Engineer: The target is chorismate mutase, with this sequence: MPVRGIRGATTVACDQQQDVLASTSELLEQMQRVNSFALPEIAAVLFTATSDIHSVFPARAARNMGWGQVPLLCFQEVETEGALPLCIRILILWNTDLNQDQIKHVYLHGAEILRPDLISE

The starting nanobody, numbered sequentially along its chain, is: QVQLVESGGGLVQAGGSLRLSCAASGSITSVNVNGWYRQAPGKQRELVAAILANGITNYADSVKGRFTISRDNAKNTVYLQMNSLKPGDTAVYYCNLLNLVRKRLNWYWGQGTQVTVSS

Structure prediction before any mutation:
Amino acid sequence: MPVRGIRGATTVACDQQQDVLASTSELLEQMQRVNSFALPEIAAVLFTATSDIHSVFPARAARNMGWGQVPLLCFQEVETEGALPLCIRILILWNTDLNQDQIKHVYLHGAEILRPDLISE
Amino acid sequence: QVQLVESGGGLVQAGGSLRLSCAASGSITSVNVNGWYRQAPGKQRELVAAILANGITNYADSVKGRFTISRDNAKNTVYLQMNSLKPGDTAVYYCNLLNLVRKRLNWYWGQGTQVTVSS
Repeated sequence: MPVRGIRGATTVACDQQQDVLASTSELLEQMQRVNSFALPEIAAVLFTATSDIHSVFPARAARNMGWGQVPLLCFQEVETEGALPLCIRILILWNTDLNQDQIKHVYLHGAEILRPDLISE
Repeated sequence: QVQLVESGGGLVQAGGSLRLSCAASGSITSVNVNGWYRQAPGKQRELVAAILANGITNYADSVKGRFTISRDNAKNTVYLQMNSLKPGDTAVYYCNLLNLVRKRLNWYWGQGTQVTVSS
């Protein structure tokens, strides 16, 4: 059974714990909903936050959702001038027999600009 | 307060070109992202193109190679050059602006401009 990557990204309105946790939970819920994965199938969830986010670890949202058995790790995003601010990215490593082109990535709010080819025509 | 006004839409034959403009006015202290979205009848709004403050551009696959986003910072205006237009490009096109002011992200949207591509 191969490991596939599920990518997600979102923005938060401001760096407050409630806003960070709410936006991260929304993103995780959508990533689970569109891919239909079960938690025992997840090898790890990796989070990045831009340097303007420091009120709470985004991984706390996953623990609050009952993902306590899933390995979680938070990172600071690479800083670049002019990049999207207040941005959380998530990479889920999923044990699945799906092909990579069947994996559905999720981009919400301001992070939609990071995946302009998502919408079907 | 930021106001966005799109212009340059209209009726064009397939294979033709249009240039959309989006002029920003008001209290503009910073711009993090400018984007162009479109919405055809009965469809969800989709991102067409975006340009970040550092000049990086992103395009939907359906328009890559045909559309070009650019920005004139002196005029606070973002453009969408649309070449080789197809009937499937028919939609209302909206520009938007995203900026970070006082540690809060702010979204601004234009009213939209109609683009109609006849076969």

Analyst: Every structure and outcome here is computed rather than measured, with effects on binding inferred from models of the complex.

Engineer: What happens with Ala50→Asn, Ala53→Arg and Tyr59→Leu in the binder's CDR2, plus Arg104→Leu in CDR3?

Analyst: The variant is predicted to be very damaging. In the parent sequence, Ala50 rests against target Ile113, Ala53 grazes target Gly82, Arg104 lies against target Cys14, and Tyr59 has no consistent partner. The variant cannot be placed reliably on the target. A polar asparagine may suit Ile113 poorly, but any of these swaps could be responsible.

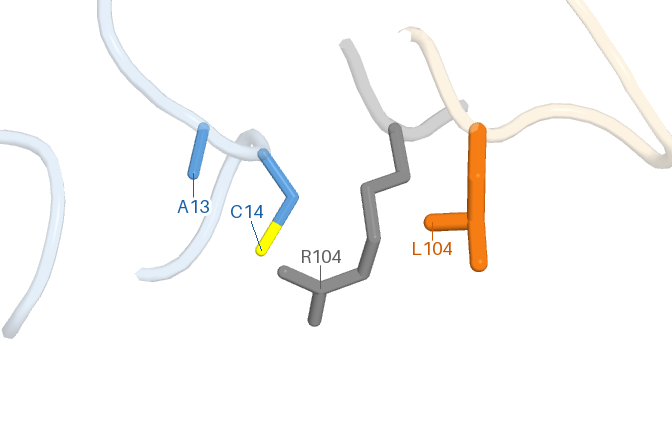
Arg104→Leu is overlaid on the parent's pose near target Ala13 and Cys14, with the old side chain gray, the new one orange and target residues blue. Each close-up shows one of several predicted models, with close polar atoms joined by dashes; a bond that most other predictions lack is treated as absent in the text.

Engineer: What about Arg104→Lys with Leu105→Ile, both in CDR3?

Analyst: That pair comes out behind in the prediction. Lysine still meets target Cys14, while isoleucine keeps leucine's packing against target Thr11 and Leu86 and its backbone hydrogen bond with target Ala13. Target Pro85 trades binder Asn32 for Val31 and Leu98. Such similar contacts leave the decline unexplained.

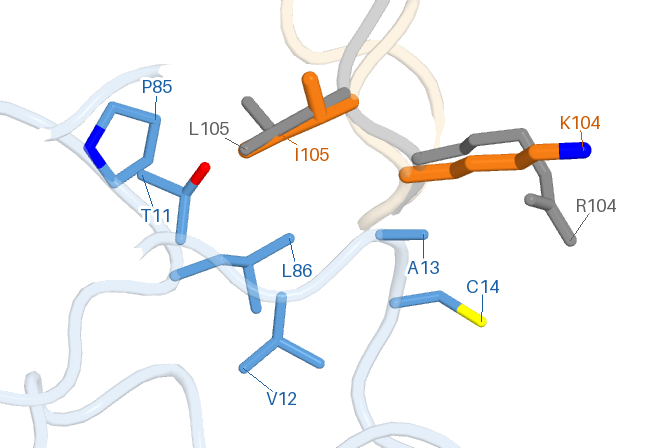
Arg104→Lys and Leu105→Ile appear with target Thr11, Ala13, Cys14 and Leu86.

Engineer: And Leu52→Val in CDR2 together with Leu105→Phe?

Analyst: By the model, this variant is far less likely to bind, and no dependable arrangement emerges. The parent's Leu52 touches target Ile113, and its Leu105 sits against target Thr11 and Leu86. Valine may be too short or phenylalanine too bulky, though their effects cannot be separated.

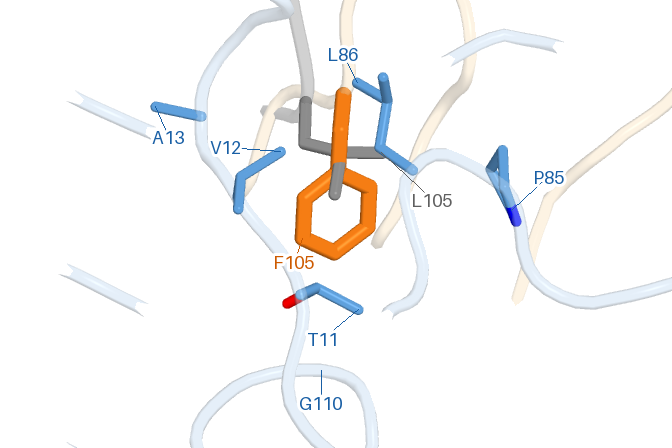
Leu105→Phe is shown among target Thr11, Ala13, Pro85 and Leu86.

Engineer: How does Leu52→Phe fare alone?

Analyst: It is predicted to destabilize the complex. The ring contacts target Ile113 as leucine does, and binder Leu47 and Leu105 even pick up target Leu118 and Ala13, respectively. The contacts don't account for the loss, although leucine's shape may simply fit better.

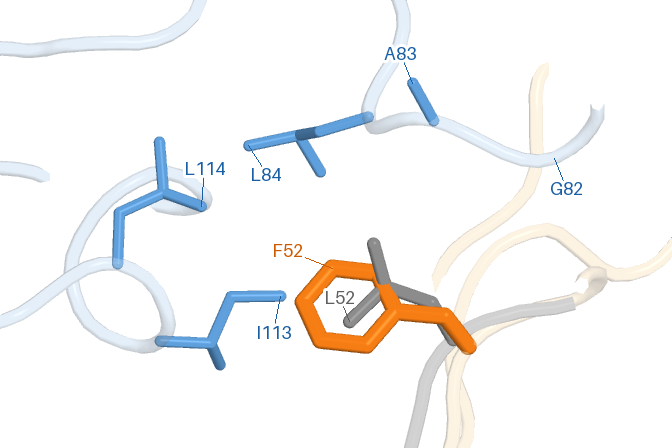
Leu52→Phe is drawn with target Gly82, Leu84, Ile113 and Leu114.

Engineer: What does Ala50→Pro do?

Analyst: The swap is predicted to be tolerated, with no real change. Proline takes over alanine's contact with target Ile113, while binder Asn58 loses its hydrogen bond to that residue's backbone. A compact, nonpolar side chain seems sufficient here. With nothing gained overall, the parent sequence keeps Ala50.

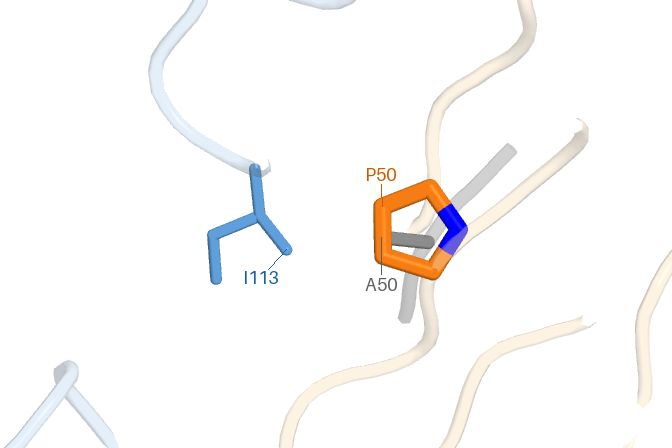
Ala50→Pro is shown beside target Ile113.

Engineer: And Asn32→Asp, in CDR1?

Analyst: It is predicted to be harmless but brings no benefit, so Asn32 stays. Both side chains lie against target Pro85. They are almost the same shape, which suggests that this contact is fairly indifferent to the added charge.

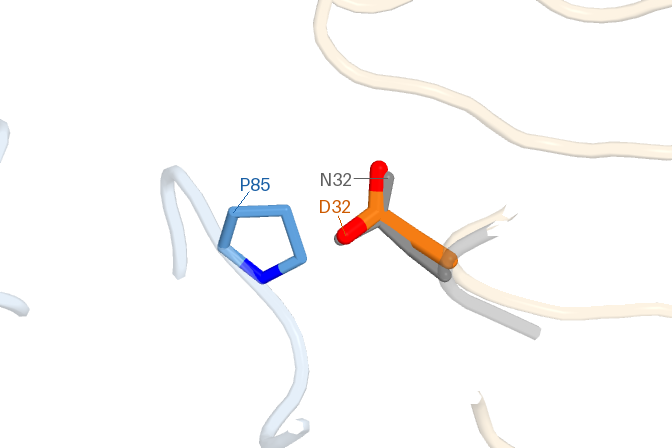
Asn32→Asp is shown next to target Pro85.

Engineer: What about Val33→Phe in CDR1 with Leu100→Met in CDR3?

Analyst: Together they are predicted to be harmful. Position 33 still touches target Ile113, position 100 still touches target Pro85 and Leu86, and binder Leu105 adds packing against target Ala13. The ring may crowd its site, or flexible methionine may fit less snugly, but the contacts reveal no cause.

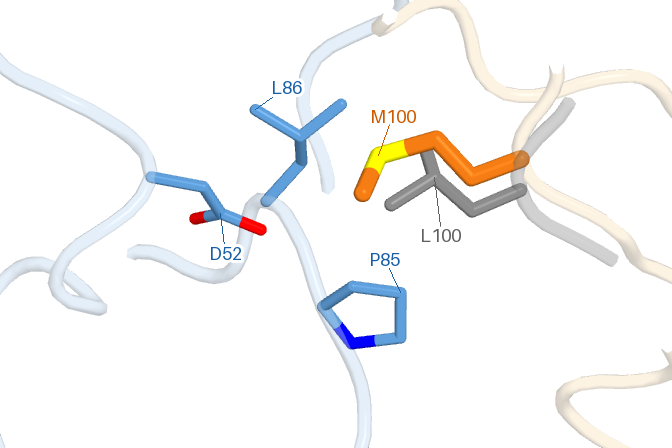
Leu100→Met appears with target Asp52, Pro85 and Leu86.

Engineer: Suppose the swaps are Leu52→Ala, Asn58→Lys, Leu100→Asp and Leu105→Ile?

Analyst: This variant falls far behind in the prediction and has no convincing placement. In the parent sequence, those leucines cover target Ile113, Pro85, Leu86 and Thr11, and Asn58 hydrogen-bonds to the backbone of target Ile113. Shrinking Leu52 and putting a charge at position 100 plausibly undermine the hydrophobic packing, but no swap can be singled out.

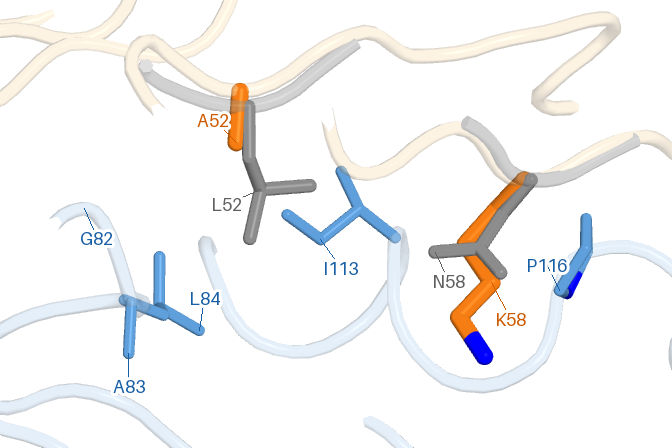
Asn58→Lys and Leu52→Ala are overlaid on the parent's pose near target Gly82, Leu84, Ile113 and Pro116.

Engineer: How about Thr57→Phe and Asn58→Arg in CDR2?

Analyst: The pair is predicted to be advantageous and becomes the parent sequence. Thr57 has no regular contact, whereas Phe57 forms a backbone-to-backbone hydrogen bond with target Glu121. Arg58 keeps asparagine's bond to the target's Ile113 backbone, adds bonds to its Arg115 backbone and Ser120, and lies along its Leu118 and Ser120. Arginine's length and hydrogen-bond donors probably suit this stretch. Binder Leu47 and Leu105 also gain target Leu118 and Ala13, respectively, while binder Asn54 loses its bond to the target's Glu81 backbone.

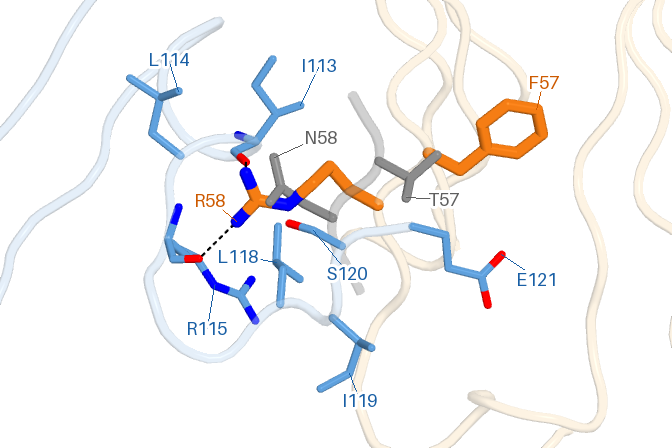
Thr57→Phe and Asn58→Arg are shown with target Ile113, Arg115, Leu118, Ser120 and Glu121.

Engineer: What if Arg58→Asn is combined with Asn106→Asp in CDR3?

Analyst: The variant is less likely to bind, by the model. Asn58 bonds to the target's Ile113 backbone and touches its Ile113 and Ile119, but gives up Arg115, Leu118 and Ser120 there. Binder Ala50 gains contact with target Ile113, yet Phe57 and Tyr59 lose their backbone bonds to target Glu121 and Ile119. Position 106 has no lasting contact either way, so I infer that arginine helps hold CDR2 against the target's end strand, though the added charge could also matter.

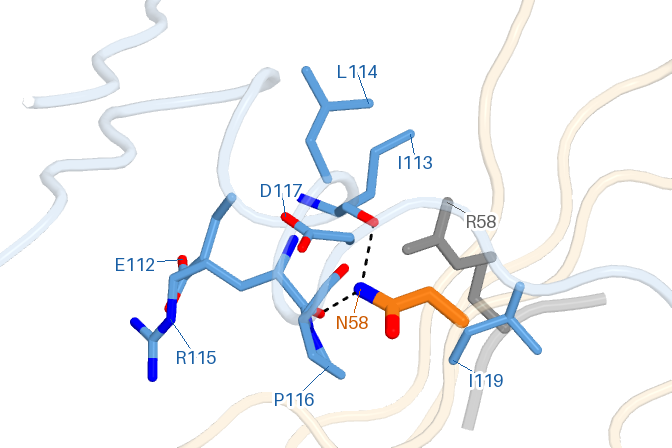
Arg58→Asn is drawn with target Ile113, Arg115 and Ile119.

Engineer: What does Leu105→Arg do by itself?

Analyst: It is predicted to destabilize the complex severely, leaving no trustworthy binding position. Leu105 nestles against target Thr11, Ala13 and Leu86 and shares a backbone hydrogen bond with Ala13. A long, charged side chain probably cannot settle into that largely nonpolar patch.

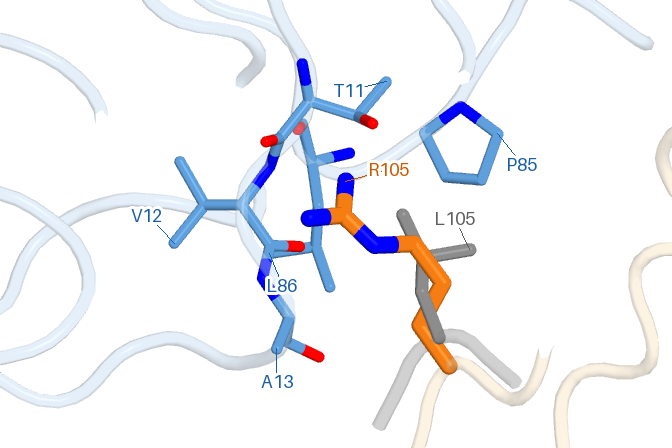
Leu105→Arg is overlaid on the parent's pose near target Thr11, Ala13 and Leu86.

Engineer: And Tyr59→Phe?

Analyst: It comes out level in the prediction, and the parent sequence keeps tyrosine. Either residue makes a backbone hydrogen bond with target Ile119 and leans on target Glu121, so the hydroxyl appears dispensable.

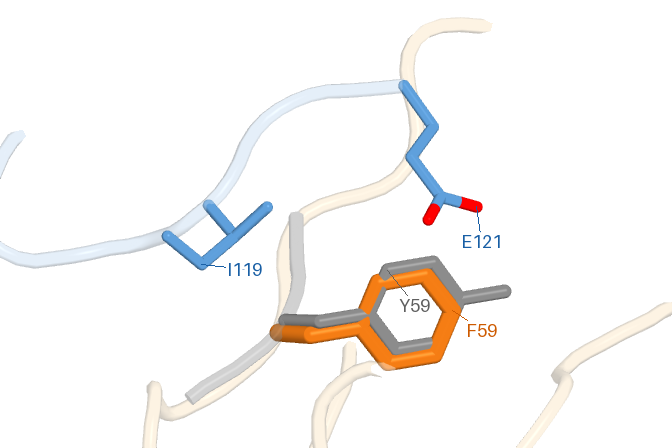
Tyr59→Phe is shown with target Ile119 and Glu121.

Engineer: What about Asn32→Glu with Val33→Tyr?

Analyst: These swaps are predicted to be very harmful, and the binder finds no reliable seat. Asn32 starts out against target Pro85, and Val33 against target Ile113. Since aspartate is tolerated at 32 and the variant with Phe33 also falls behind, an oversized ring at 33 is a reasonable suspect. The longer glutamate could contribute too.

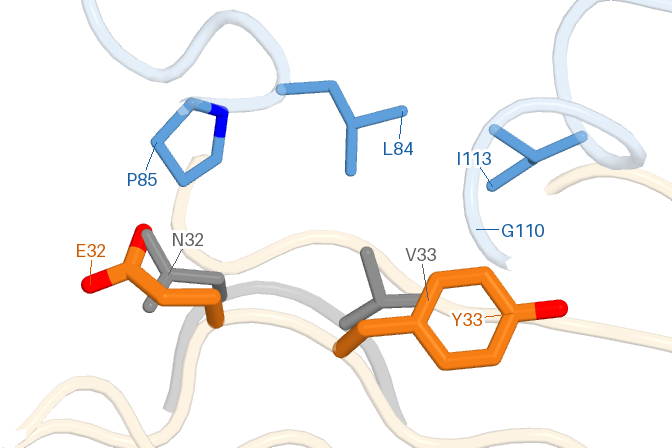
Asn32→Glu and Val33→Tyr appear with target Leu84, Pro85, Gly110 and Ile113.

Engineer: How does Trp107→Met in CDR3 do?

Analyst: It is predicted to be helpful and is carried into the parent sequence. Tryptophan touches target His109 and Gly110, whereas methionine touches only His109. Losing a contact doesn't explain a gain, but a slimmer, flexible side chain may sit more easily at the start of this target helix.

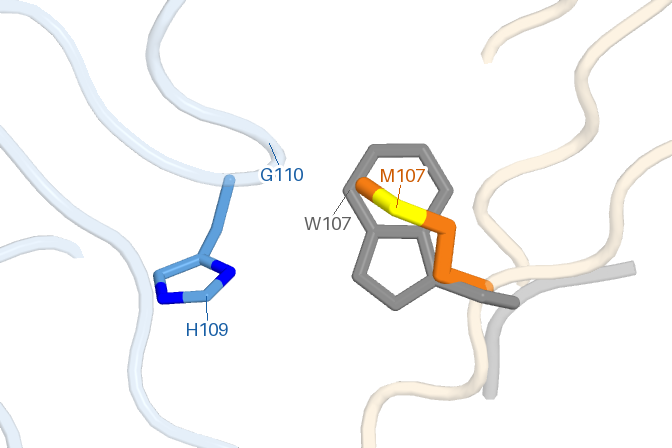
Trp107→Met is shown beside target His109 and Gly110.

Engineer: What happens with Asn32→Arg, Val33→Ile, Tyr59→Phe and Asn99→Leu?

Analyst: The variant comes out ahead in the prediction and becomes the parent sequence. Asn32 has no consistent contact by this stage, but Arg32 lies against target Pro85 and hydrogen-bonds to the target's Ala83 backbone. Ile33 keeps valine's contact with target Ile113 and adds target Gly110. Phe59 behaves like tyrosine, and CDR3 position 99 makes no regular contact before or after. Binder Lys64 loses its packing and salt bridge with target Glu121, and Leu105 its packing on target Ala13. The extra reach in CDR1 is a plausible source of the gain, but neither swap there is isolated.

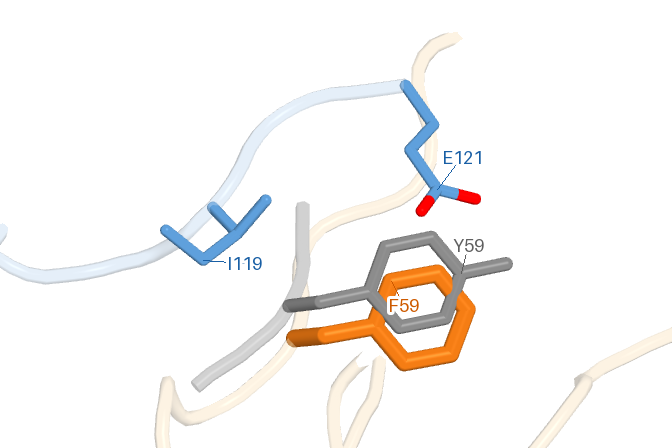
Tyr59→Phe is drawn beside target Ile119 and Glu121.

Engineer: And Ala50→Gln with Leu98→Val in CDR3?

Analyst: The pair is predicted to be highly damaging, with no credible docking arrangement. In the parent sequence, Ala50 only brushes target Ile113, and Leu98 skims target Leu84 and Gly110. Both variants with an amide at 50 fare very badly while proline is tolerated, suggesting little room for a larger polar group. Both carry other swaps, however, and shortening Leu98 may matter here.

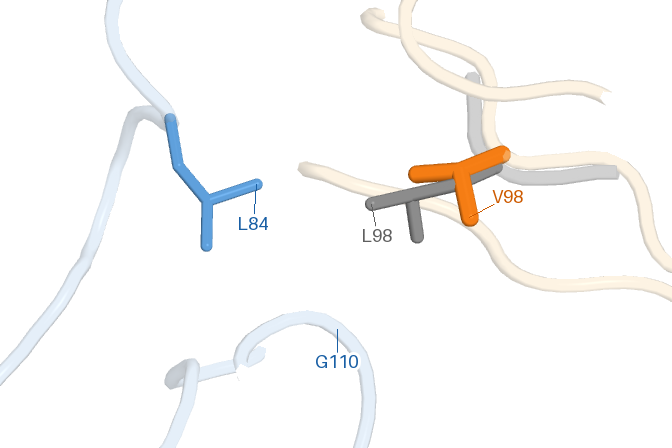
Leu98→Val is overlaid on the parent's pose near target Leu84 and Gly110.

Engineer: Which design is best overall?

Analyst: It carries Asn32→Arg, Val33→Ile, Thr57→Phe, Asn58→Arg, Tyr59→Phe, Asn99→Leu and Trp107→Met. It is far more likely to bind than the starting nanobody, by the model, and its interface is predicted with confidence. Its sequence is: QVQLVESGGGLVQAGGSLRLSCAASGSITSVRINGWYRQAPGKQRELVAAILANGIFRFADSVKGRFTISRDNAKNTVYLQMNSLKPGDTAVYYCNLLLLVRKRLNMYWGQGTQVTVSS

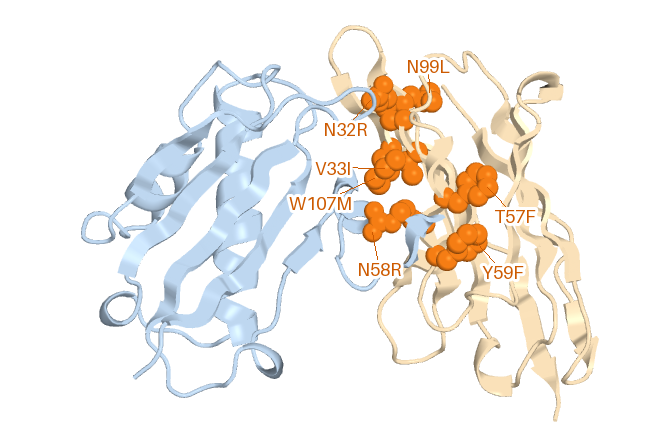
The whole final complex has the target in pale blue, the binder in pale orange and side chains that differ from the start as orange spheres.

Engineer: So what does this target want from a binder?

Analyst: The predictions favor aliphatic side chains around target Ile113, supplied by binder Ile33, Leu47 and Leu52, with a small residue at 50 and framework Tyr37 against target Glu112. They also favor binder Leu100 against target Pro85, and Leu105 against target Thr11, Pro85 and Leu86, with its backbone bonded to target Ala13. Methionine is preferred to tryptophan at binder position 107, beside target His109.

Around that packing, the favored design hydrogen-bonds to the target's backbone. Binder Arg32 reaches target Ala83, Arg58 reaches target Ile113 and Arg115, and the main chain at 57 and 59 pairs with target Glu121 and Ile119. Either tyrosine or phenylalanine serves at 59.

The clearest things to avoid are arginine at binder position 105 and phenylalanine at 52. On evidence from combined swaps only, the predictions also discourage rings at 33, amides at 50, smaller residues at 52, an acid at 100, and isoleucine or phenylalanine at 105.